Engineer: The target is D-inositol-3-phosphate glycosyltransferase from a Chitinophagaceae bacterium, and the sequence may cover only one domain.
Target sequence: MPKQKIILSLMGKDAYADYVGYKKRKMSSRYLTILTLLIQPFVAYIISKSKNIEKYVWLKKKSVIIPNGIDINRFKPTIVKKNNENKTILFLGDKFNIRKNFKLVEESISLLKEQKINLITPYPSKHETIVSYMNSCDILVFPSFMEGSPNVIKEAMACNCPIVATNVGDIEWLFGGEPGCYLADFTSKDFAKKIEYALRFAEIHKKTNGRNRLIELGLDSDTVAKKIINIYKKLLNNNENLD
Starting nanobody sequence: QVQLQESGGGLVQAGGSLRLSCAASGGTFSIYTMAWFRQAPGKAREFAAGISPSGGSTDYEDSVKGRFTISRDNAKNTMYLQMNSLKPEDTAVYYCAATLLLLGSGISLEVLYDYWGKGTQVTVSS

Predicted starting complex, target first:
Amino acid sequence: MPKQKIILSLMGKDAYADYVGYKKRKMSSRYLTILTLLIQPFVAYIISKSKNIEKYVWLKKKSVIIPNGIDINRFKPTIVKKNNENKTILFLGDKFNIRKNFKLVEESISLLKEQKINLITPYPSKHETIVSYMNSCDILVFPSFMEGSPNVIKEAMACNCPIVATNVGDIEWLFGGEPGCYLADFTSKDFAKKIEYALRFAEIHKKTNGRNRLIELGLDSDTVAKKIINIYKKLLNNNENLD
Amino acid sequence: QVQLQESGGGLVQAGGSLRLSCAASGGTFSIYTMAWFRQAPGKAREFAAGISPSGGSTDYEDSVKGRFTISRDNAKNTMYLQMNSLKPEDTAVYYCAATLLLLGSGISLEVLYDYWGKGTQVTVSS
């Protein structure tokens, strides 16, 4: 039987199944997790999109982590006029999707001492509108229960947007201690505290250096594509050397 | 763009020790996954050891596990390879390498490394 080189790309749901509540999984999503485990012996490489997803790879010597790249020409800082004195908090995503954990945002905002909060929850939104929200808001909040390598976090970083997020997926690595980017636990007390820190940061500094962090990590889409192409070129060269 | 320079190679008797250094310049060292590769005479270059950007995770090729220790000092922009109980089979040119990837089980894949030093010779005599 001829040897073939197959690359398996793990995105998220194919690794850890969909959730219908905290730690509660759909039965159909468990089937995808099981199938992913069963096919691993038959592939040459497994490209995981985050460390959290890679834990489902049992043939570890075949695995590499390459997160999705972000279009930094679309997601970039722009000058946007502020049209009110209220502090604007941005939440992106479906409020009714339990995994996005909008309830934590509501509970946390009720604990804030600041009285002039404008919570913006646009859904659905086009990419052009998302870029505008990220540039005009004071902070983004991202309270999700589970993620791989969340694009919203990378997009907000590319716009230098201050962020409060739960520590899921690769978010801690993405932030790398960047001032204005805060990790919170799942309690409304701690999340609210981090919101207060981020709003204070935004008042003083306005924007982070998250864009520079993202570019230094090589997470612009062109750099990620070059890495993937180089992997494919290596596979083709190795096939030629086997004859 | 990071630039890498190895040092600390040389001649050592079997059973001895060496410590290799890889100095980095021209970038933010602390964001790179770093590794040592080695190339014995007439052989392909192979992974020896790797270390995560923070230094919190390491990985070793089986033949060096327990004898070699990789470490990094991000304040000094330097990675190290402590090589103990050296064998003639460890004779090789040792290269440091860097890439912008999270540490994974596939960190031994040479194709993933974007930046390379010129290498330092290690010779282990019997």
């Amino acid at each position: 039987m001829p040897k073939q080189k197959i690359i398996l790309s793990l995105m998220g749901k194919d690794a850890y199944a969909d959730y219908v509540g905290y730690k509660k999984r759909k039965m159909s999503s468990r089937y995808l997790t099981i199938l992913t485990l069963l096919i691993q012996p038959f592939v040459a490489y497994i490209i995981s999109k985050s460390k959290n997803i890679e834990k489902y790879v049992w043939l570890k010597k075949k695995s590499v982590i390459i997160p999705n790249g972000i279009d930094i020409n679309r997601f970039k800082p722009t000058i946007v006029k502020k049209n009110n004195e209220n502090k604007t908090i941005l939440f992106l995503g479906d409020k009714f999707n339990i995994r996005k954990n909008f309830k934590l945002v509501e509970e946390s905002i009720s604990l804030l001492k600041e009285q002039k909060i404008n919570l913006i929850t646009p859904y659905p939104s086009k990419h052009e509108t998302i870029v505008s929200y990220m540039n005009s808001c004071d902070i983004l909040v991202f309270p999700s229960f589970m993620e791989g390598s969340p694009n919203v976090i990378k997009e907000a970083m590319a716009c230098n947007c201050p962020i409060v997020a739960t520590n899921v997926g690769d978010i801690e690595w993405l932030f790398g201690g960047e001032p204005g980017c805060y990790l919170a636990d799942f309690t409304s007390k701690d999340f609210a505290k981090k919101i207060e820190y981020a709003l204070r940061f935004a008042e003083i500094h306005k924007k982070t250096n998250g864009r520079n962090r993202l570019i230094e990590l090589g997470l612009d889409s062109d750099t990620v594509a070059k890495k993937i192409i180089n992997i494919y070129k290596k596979l083709l060269n190795n096939n030629e050397n086997l004859d | 763009q990071v630039q890498l320079q190895e040092s600390g190679g040389g001649l050592v008797q079997a059973g001895g020790s060496l410590r290799l250094s890889c100095a980095a310049s021209g970038g933010t060292f602390s964001i790179y996954t770093m590794a040592w590769f080695r190339q014995a005479p007439g052989k392909a270059r192979e992974f020896a050891a790797g270390i995560s950007p923070s230094g919190g995770s390491t990985d070793y090729e089986d033949s060096v596990k327990g004898r070699f220790t990789i470490s990094r000092d991000n304040a000094k922009n330097t990675m190290y390879l402590q090589m103990n109980s050296l064998k003639p089979e460890d004779t090789a040119v040792y290269y440091c390498a860097a890439t912008l990837l999270l540490l994974g089980s596939g960190i031994s894949l040479e194709v993933l490394y974007d930046y390379w030093g010129k290498g330092t010779q290690v010779t282990v005599s019997s």
Everything said here about structure or binding rests on computed predictions, not on laboratory measurements.

Engineer: Numbering each chain sequentially as shown, the first round combines T28V in the binder's CDR1 with G104L and V111I in its CDR3. What do the old residues touch?

Analyst: Nothing that can be named, because the starting design has no reliably predicted placement on the target. With the three replacements together, the modelled interaction gets weaker, and the starting design remains the best design so far. The variant has no dependable placement either, so the contacts cannot explain the drop or assign it to one replacement.

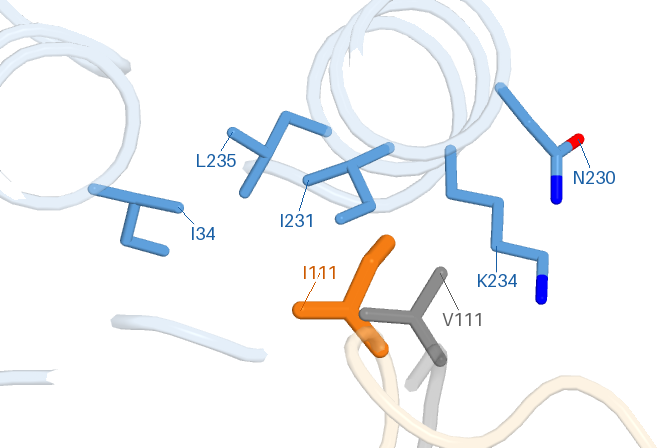
V111I in close-up, with the old side chain gray, the new one orange and target residues I34, N230, I231, K234 and L235 blue. These views use one predicted model apiece and draw its polar contacts as dashes; the description keeps to bonds found in a majority of the models.

Engineer: The next round is a single CDR3 replacement, L112V. Does trimming that side chain matter?

Analyst: L112 has no dependable contacts to compare, for the same reason as before. With valine there, the modelled interaction gets much stronger, and L112V is carried forward. The binder now has a predicted placement in which V112 rests against the target's V64 and its backbone hydrogen-bonds to the target's K227. A likely reason is size: the smaller hydrophobic side chain may fit more easily against V64.

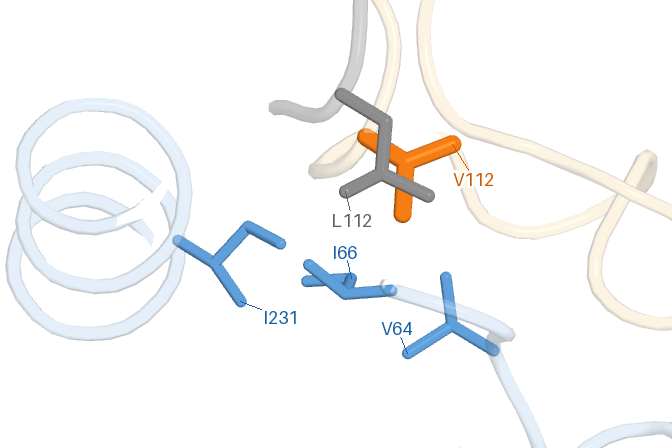
L112V in close-up, beside target residues V64, I66 and I231.

Engineer: With a placement to work from, L109 in CDR3 can be seen lying against the target's Y45. What does L109D do?

Analyst: It makes the modelled interaction much weaker, so L109 stays. The confident placement disappears, leaving no reliable contacts for D109. Aspartate is charged where leucine is greasy, which probably makes it a poorer partner for the ring of Y45.

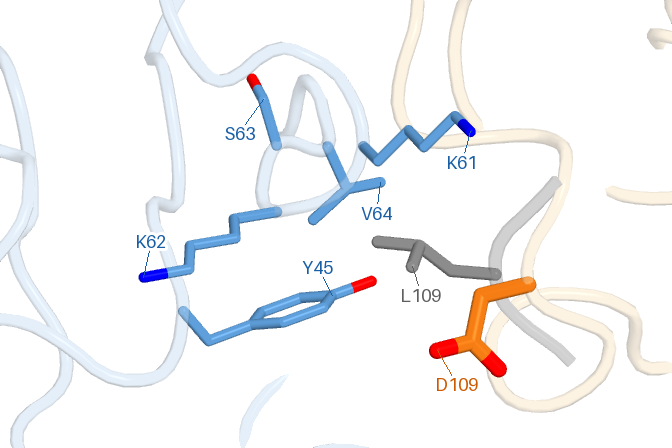
L109D in close-up, with target residues Y45, K61, K62, S63 and V64.

Engineer: Now three CDR3 replacements together: L103F + S105Y + G106A. L103 sits against I65, P67 and W173 of the target. S105 lies along K60 and makes a backbone hydrogen bond to E54, while G106 pairs backbone to backbone with S63.

Analyst: The modelled interaction becomes much weaker, and none of the three is kept. No trustworthy placement remains, so those contacts can no longer be counted on. All three new side chains are larger than the ones they replace, so crowding is a plausible cause, but the round cannot say which one matters.

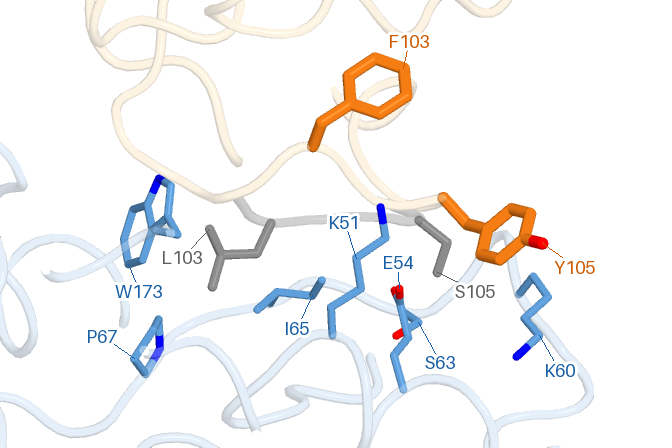
L103F and S105Y in close-up, around target residues K51, E54, K60, S63, I65, P67 and W173.

Engineer: The following round is L100V + G106Q + Y113D, again all in CDR3. What is at stake?

Analyst: Mostly backbone contacts: L100 hydrogen-bonds to the target's K227, G106 to S63 and Y113 to K234. With all three replaced, the modelled interaction is much weaker, and the best design so far is unchanged. The variant has no confident placement. Side-chain changes need not remove backbone bonds, so the lost contacts alone do not explain the result, and no single replacement can be blamed.

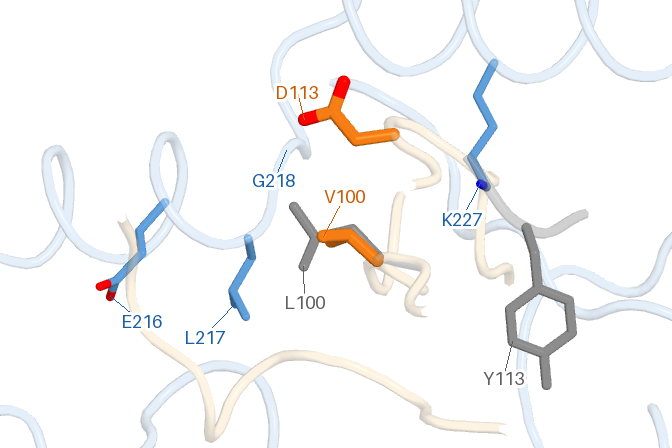
L100V and Y113D laid onto the earlier design's pose, near target residues E216, L217, G218 and K227.

Engineer: What about more hydrophobic bulk in CDR3, with L102F + S105L + L109F? The old L102 touches V64, S105 touches K60 and bonds through its backbone to E54, and L109 meets Y45.

Analyst: This weakens the modelled interaction, so all three old residues remain. F102 now reaches K51, I65 and W173, L105 keeps the backbone bond to E54, and F109 still meets Y45. Elsewhere, L100 loses its backbone bond to K227, and L101 loses its contacts with G218 and L219. The added bulk may shift the neighboring leucines out of place, though the combination hides which replacement does it.

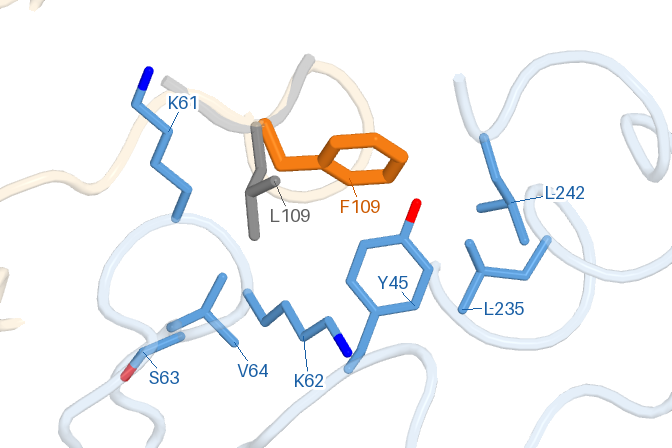
L109F in close-up, with target residues Y45, K61, K62, S63, V64, L235 and L242.

Engineer: Y113F is tested alone. It removes only a hydroxyl group, and the old tyrosine's listed contact is a backbone hydrogen bond to K234. Is that a small change?

Analyst: Not in the predictions: the modelled interaction gets much weaker, and Y113 is retained. The variant loses its confident placement. Phenylalanine has the same backbone, so the listed contact does not account for the loss. The polar hydroxyl is the only thing missing, but its role is not visible in the contacts.

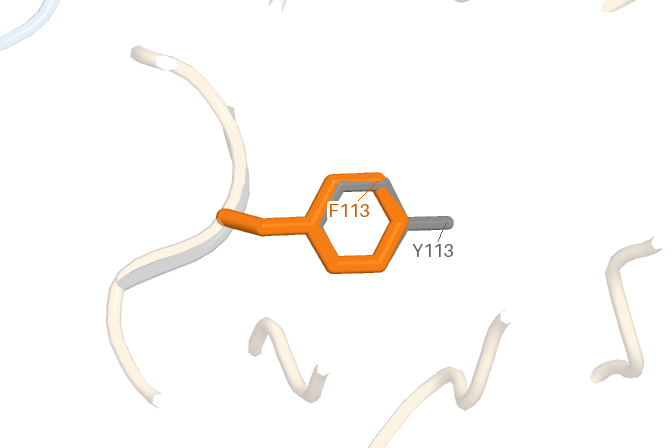
Y113F laid onto the earlier design's pose, with no target residue close enough to be drawn.

Engineer: Next comes L100W + L109E + Y113E. These CDR3 positions offer a backbone bond to K227, contact with Y45 and a backbone bond to K234, in that order.

Analyst: Together they leave the modelled interaction much weaker, and the best design so far stands. No reliable placement survives. Glutamate at 109 puts a charge where a hydrophobic side chain met Y45, which may contribute, but the changes at 100 and 113 cannot be separated from it.

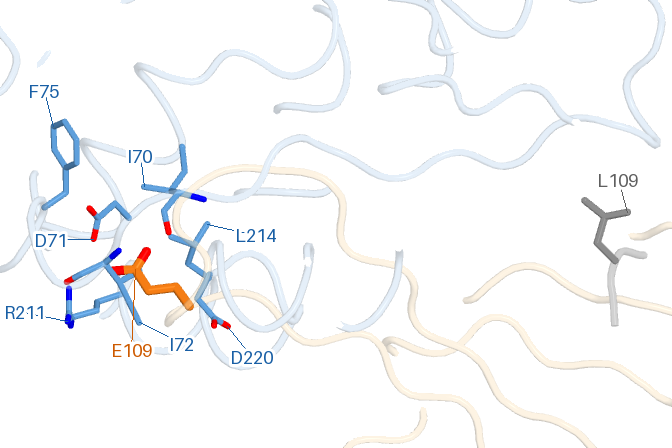
L109E laid onto the earlier design's pose, near target residues I70, D71, I72, F75, R211, L214 and D220.

Engineer: I107 in CDR3 has no steady contact with the target. Does I107A change anything?

Analyst: It does: the modelled interaction weakens, and I107 is kept for now. A107 has no steady contact either. Around it, L102 gains W173, but L100 loses its backbone bond to K227 and L101 loses G218 and L219. The effect therefore looks indirect, perhaps because a smaller side chain supports the loop less well.

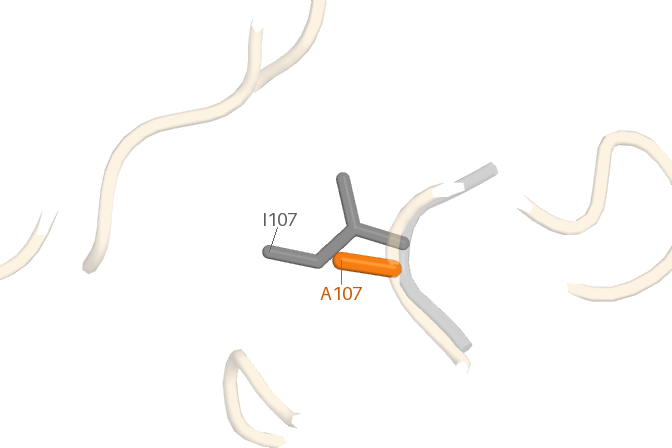
I107A in close-up, with no target residue close enough to be drawn.

Engineer: This round spreads across three loops: F29L in CDR1, G56S in CDR2 and T99S in CDR3. Only T99 has a steady contact, a hydrogen bond to the target's K227.

Analyst: The modelled interaction gets stronger, and all three replacements join L112V in the best design so far. S99 keeps the hydrogen bond to K227, as expected for another small hydroxyl side chain. L29 and S56 make no steady contact, and D114 loses its salt bridge with K234. Nothing in the contacts explains the gain or shows which replacement brings it.

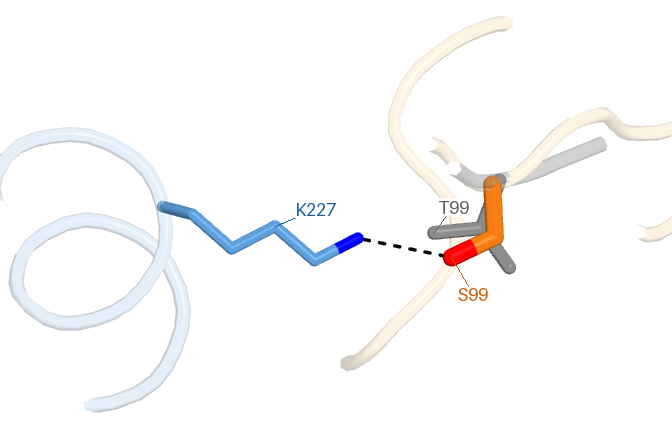
T99S in close-up, beside target residue K227.

Engineer: Then V111Y + Y113S + D114W, at the end of CDR3. V111 lies against K234 and L235 and has a backbone bond to K234, as does Y113. In the current design, D114 forms a salt bridge with K227.

Analyst: Here the modelled interaction becomes much weaker, and none of the three is adopted. The confident placement is gone. Tryptophan cannot supply the negative charge that D114 offers K227, a likely cost, although the other two replacements may matter as much.

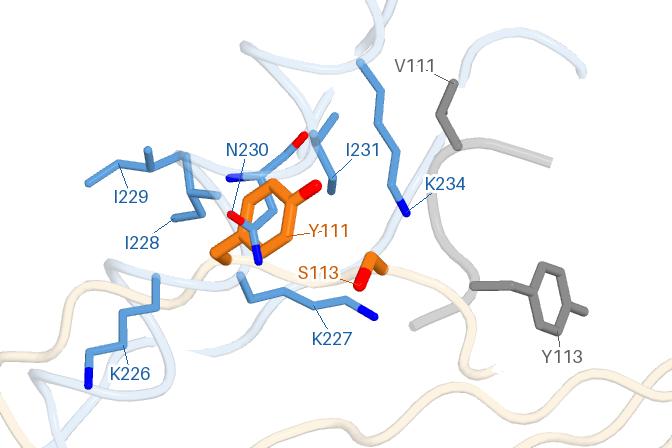
V111Y and Y113S laid onto the earlier design's pose, near target residues K226, K227, I228, I229, N230, I231 and K234.

Engineer: S99R + L103I + S105G goes back to the start and middle of CDR3. The old residues hydrogen-bond to K227, fill the space beside I65, P67 and W173, and hydrogen-bond to E54.

Analyst: The outcome is a much weaker modelled interaction, so S99, L103 and S105 stay. No dependable placement is left. Arginine at 99 brings a positive charge towards the positive K227, which could repel it, but the three effects cannot be told apart.

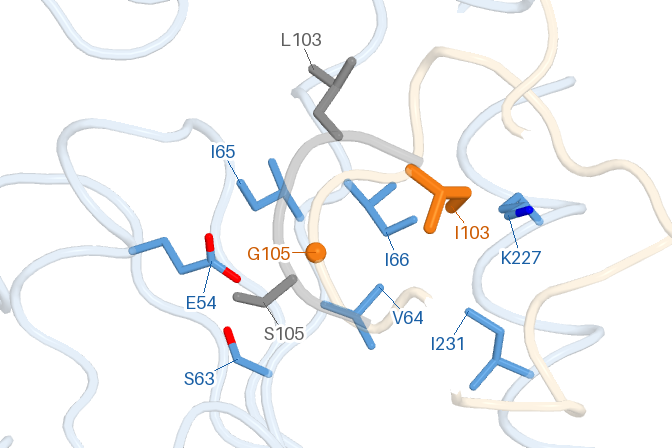
L103I and S105G laid onto the earlier design's pose, near target residues E54, S63, V64, I65, I66, K227 and I231.

Engineer: L109D returns, now on the improved background. L109 still touches Y45. Is the answer the same?

Analyst: The direction is the same but the size is not: the modelled interaction is weaker, though not drastically so, and L109 remains. This time the placement holds, and D109 still touches Y45. The charged side chain probably remains a poorer match for the ring than leucine.

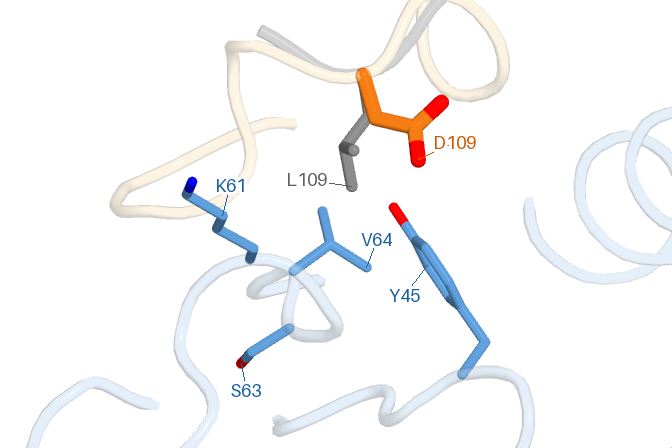
L109D in close-up on the improved background, with target residues Y45, K61, S63 and V64.

Engineer: At the same position, L109F offers an aromatic side chain against Y45 instead.

Analyst: The modelled interaction hardly moves, so L109 is kept. F109 touches Y45 and also K61, K62, S63 and V64. Both side chains are hydrophobic, which may be why they perform alike; the wider contact brings no predicted gain.

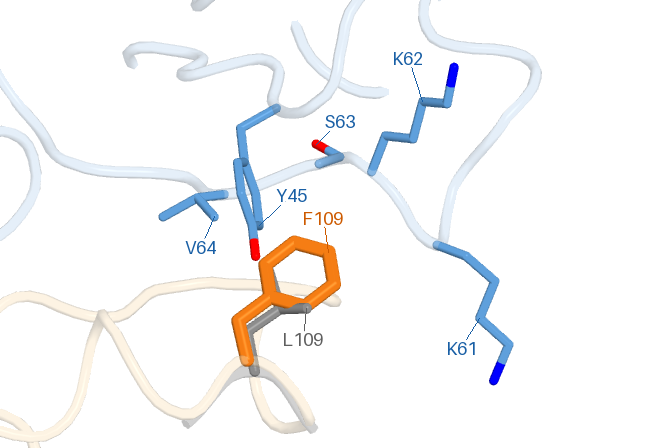
L109F in close-up, with target residues Y45, K61, K62, S63 and V64.

Engineer: Now T28K in CDR1 joins I107A + L109D in CDR3. T28 and I107 have no steady contacts, and L109 touches Y45.

Analyst: Together they make the modelled interaction stronger, and all three are carried forward. K28 forms a salt bridge with the target's E216, D109 keeps Y45, and A107 only grazes V64. L101 gains T223 and L102 gains V64, while G106 loses its backbone bond to S63. The opposite charges of K28 and E216 plausibly help, but no variant tests T28K alone.

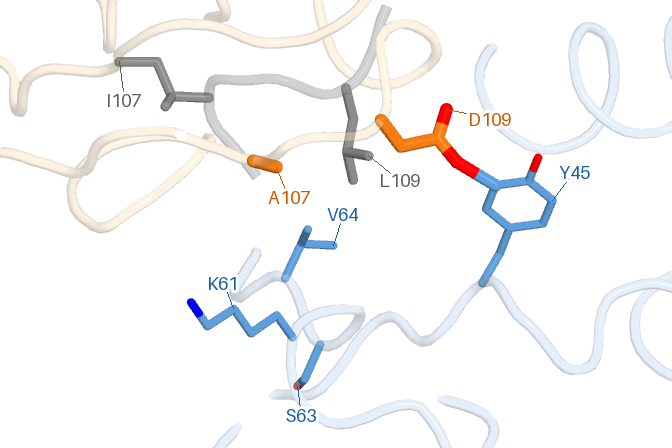
L109D and I107A in close-up, with target residues Y45, K61, S63 and V64.

Engineer: Which design finishes as the overall best?

Analyst: The one from that last round, combining T28K, F29L, G56S, T99S, I107A, L109D and L112V. Its modelled interaction is much stronger than the starting design's, though its predicted placement is only moderately confident.
Final nanobody sequence: QVQLQESGGGLVQAGGSLRLSCAASGGKLSIYTMAWFRQAPGKAREFAAGISPSGSSTDYEDSVKGRFTISRDNAKNTMYLQMNSLKPEDTAVYYCAASLLLLGSGASDEVVYDYWGKGTQVTVSS

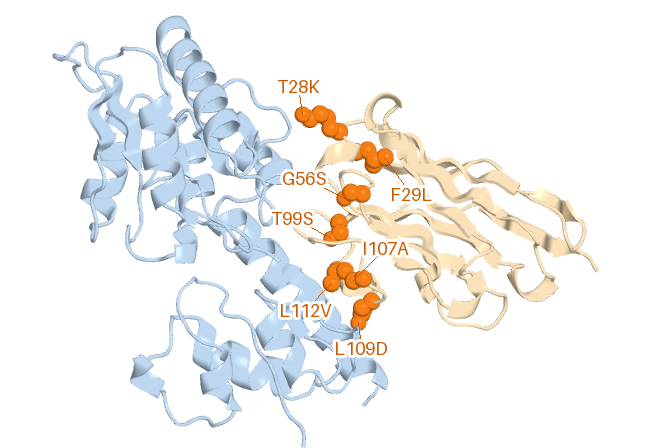
The whole final complex, with the target pale blue, the binder pale orange and the side chains that differ from the start shown as orange spheres.

Engineer: What does this target want from a binder?

Analyst: The predictions favor a mostly hydrophobic CDR3 with charges at its edges. L101 covers G218, L219, T223 and V224, L102 meets V64, and L103 fills the space by I65, P67 and W173. Replacements at 100, 102 and 103 fare badly, but always in company, so keeping these leucines is the cautious choice. At 112, compact valine is clearly favored over leucine, against V64 and I231.

Charge should match the target's local partner. An acid at 114 suits K227, and a lysine at 28 suits E216, though neither is tested alone. At 99, a small hydroxyl side chain keeps the bond to K227; arginine there is a risk.

Y113 deserves the most protection: phenylalanine alone is much weaker, and aspartate, glutamate and serine fail in combinations. At 109, leucine and phenylalanine are about equal, while aspartate is weaker alone yet present in the best design. I107A also weakens an earlier design alone but belongs to the winning combination. Both are therefore best judged in context. Finally, avoid adding bulk around 102 to 106 without testing each change separately, since the combinations that do so all weaken the prediction.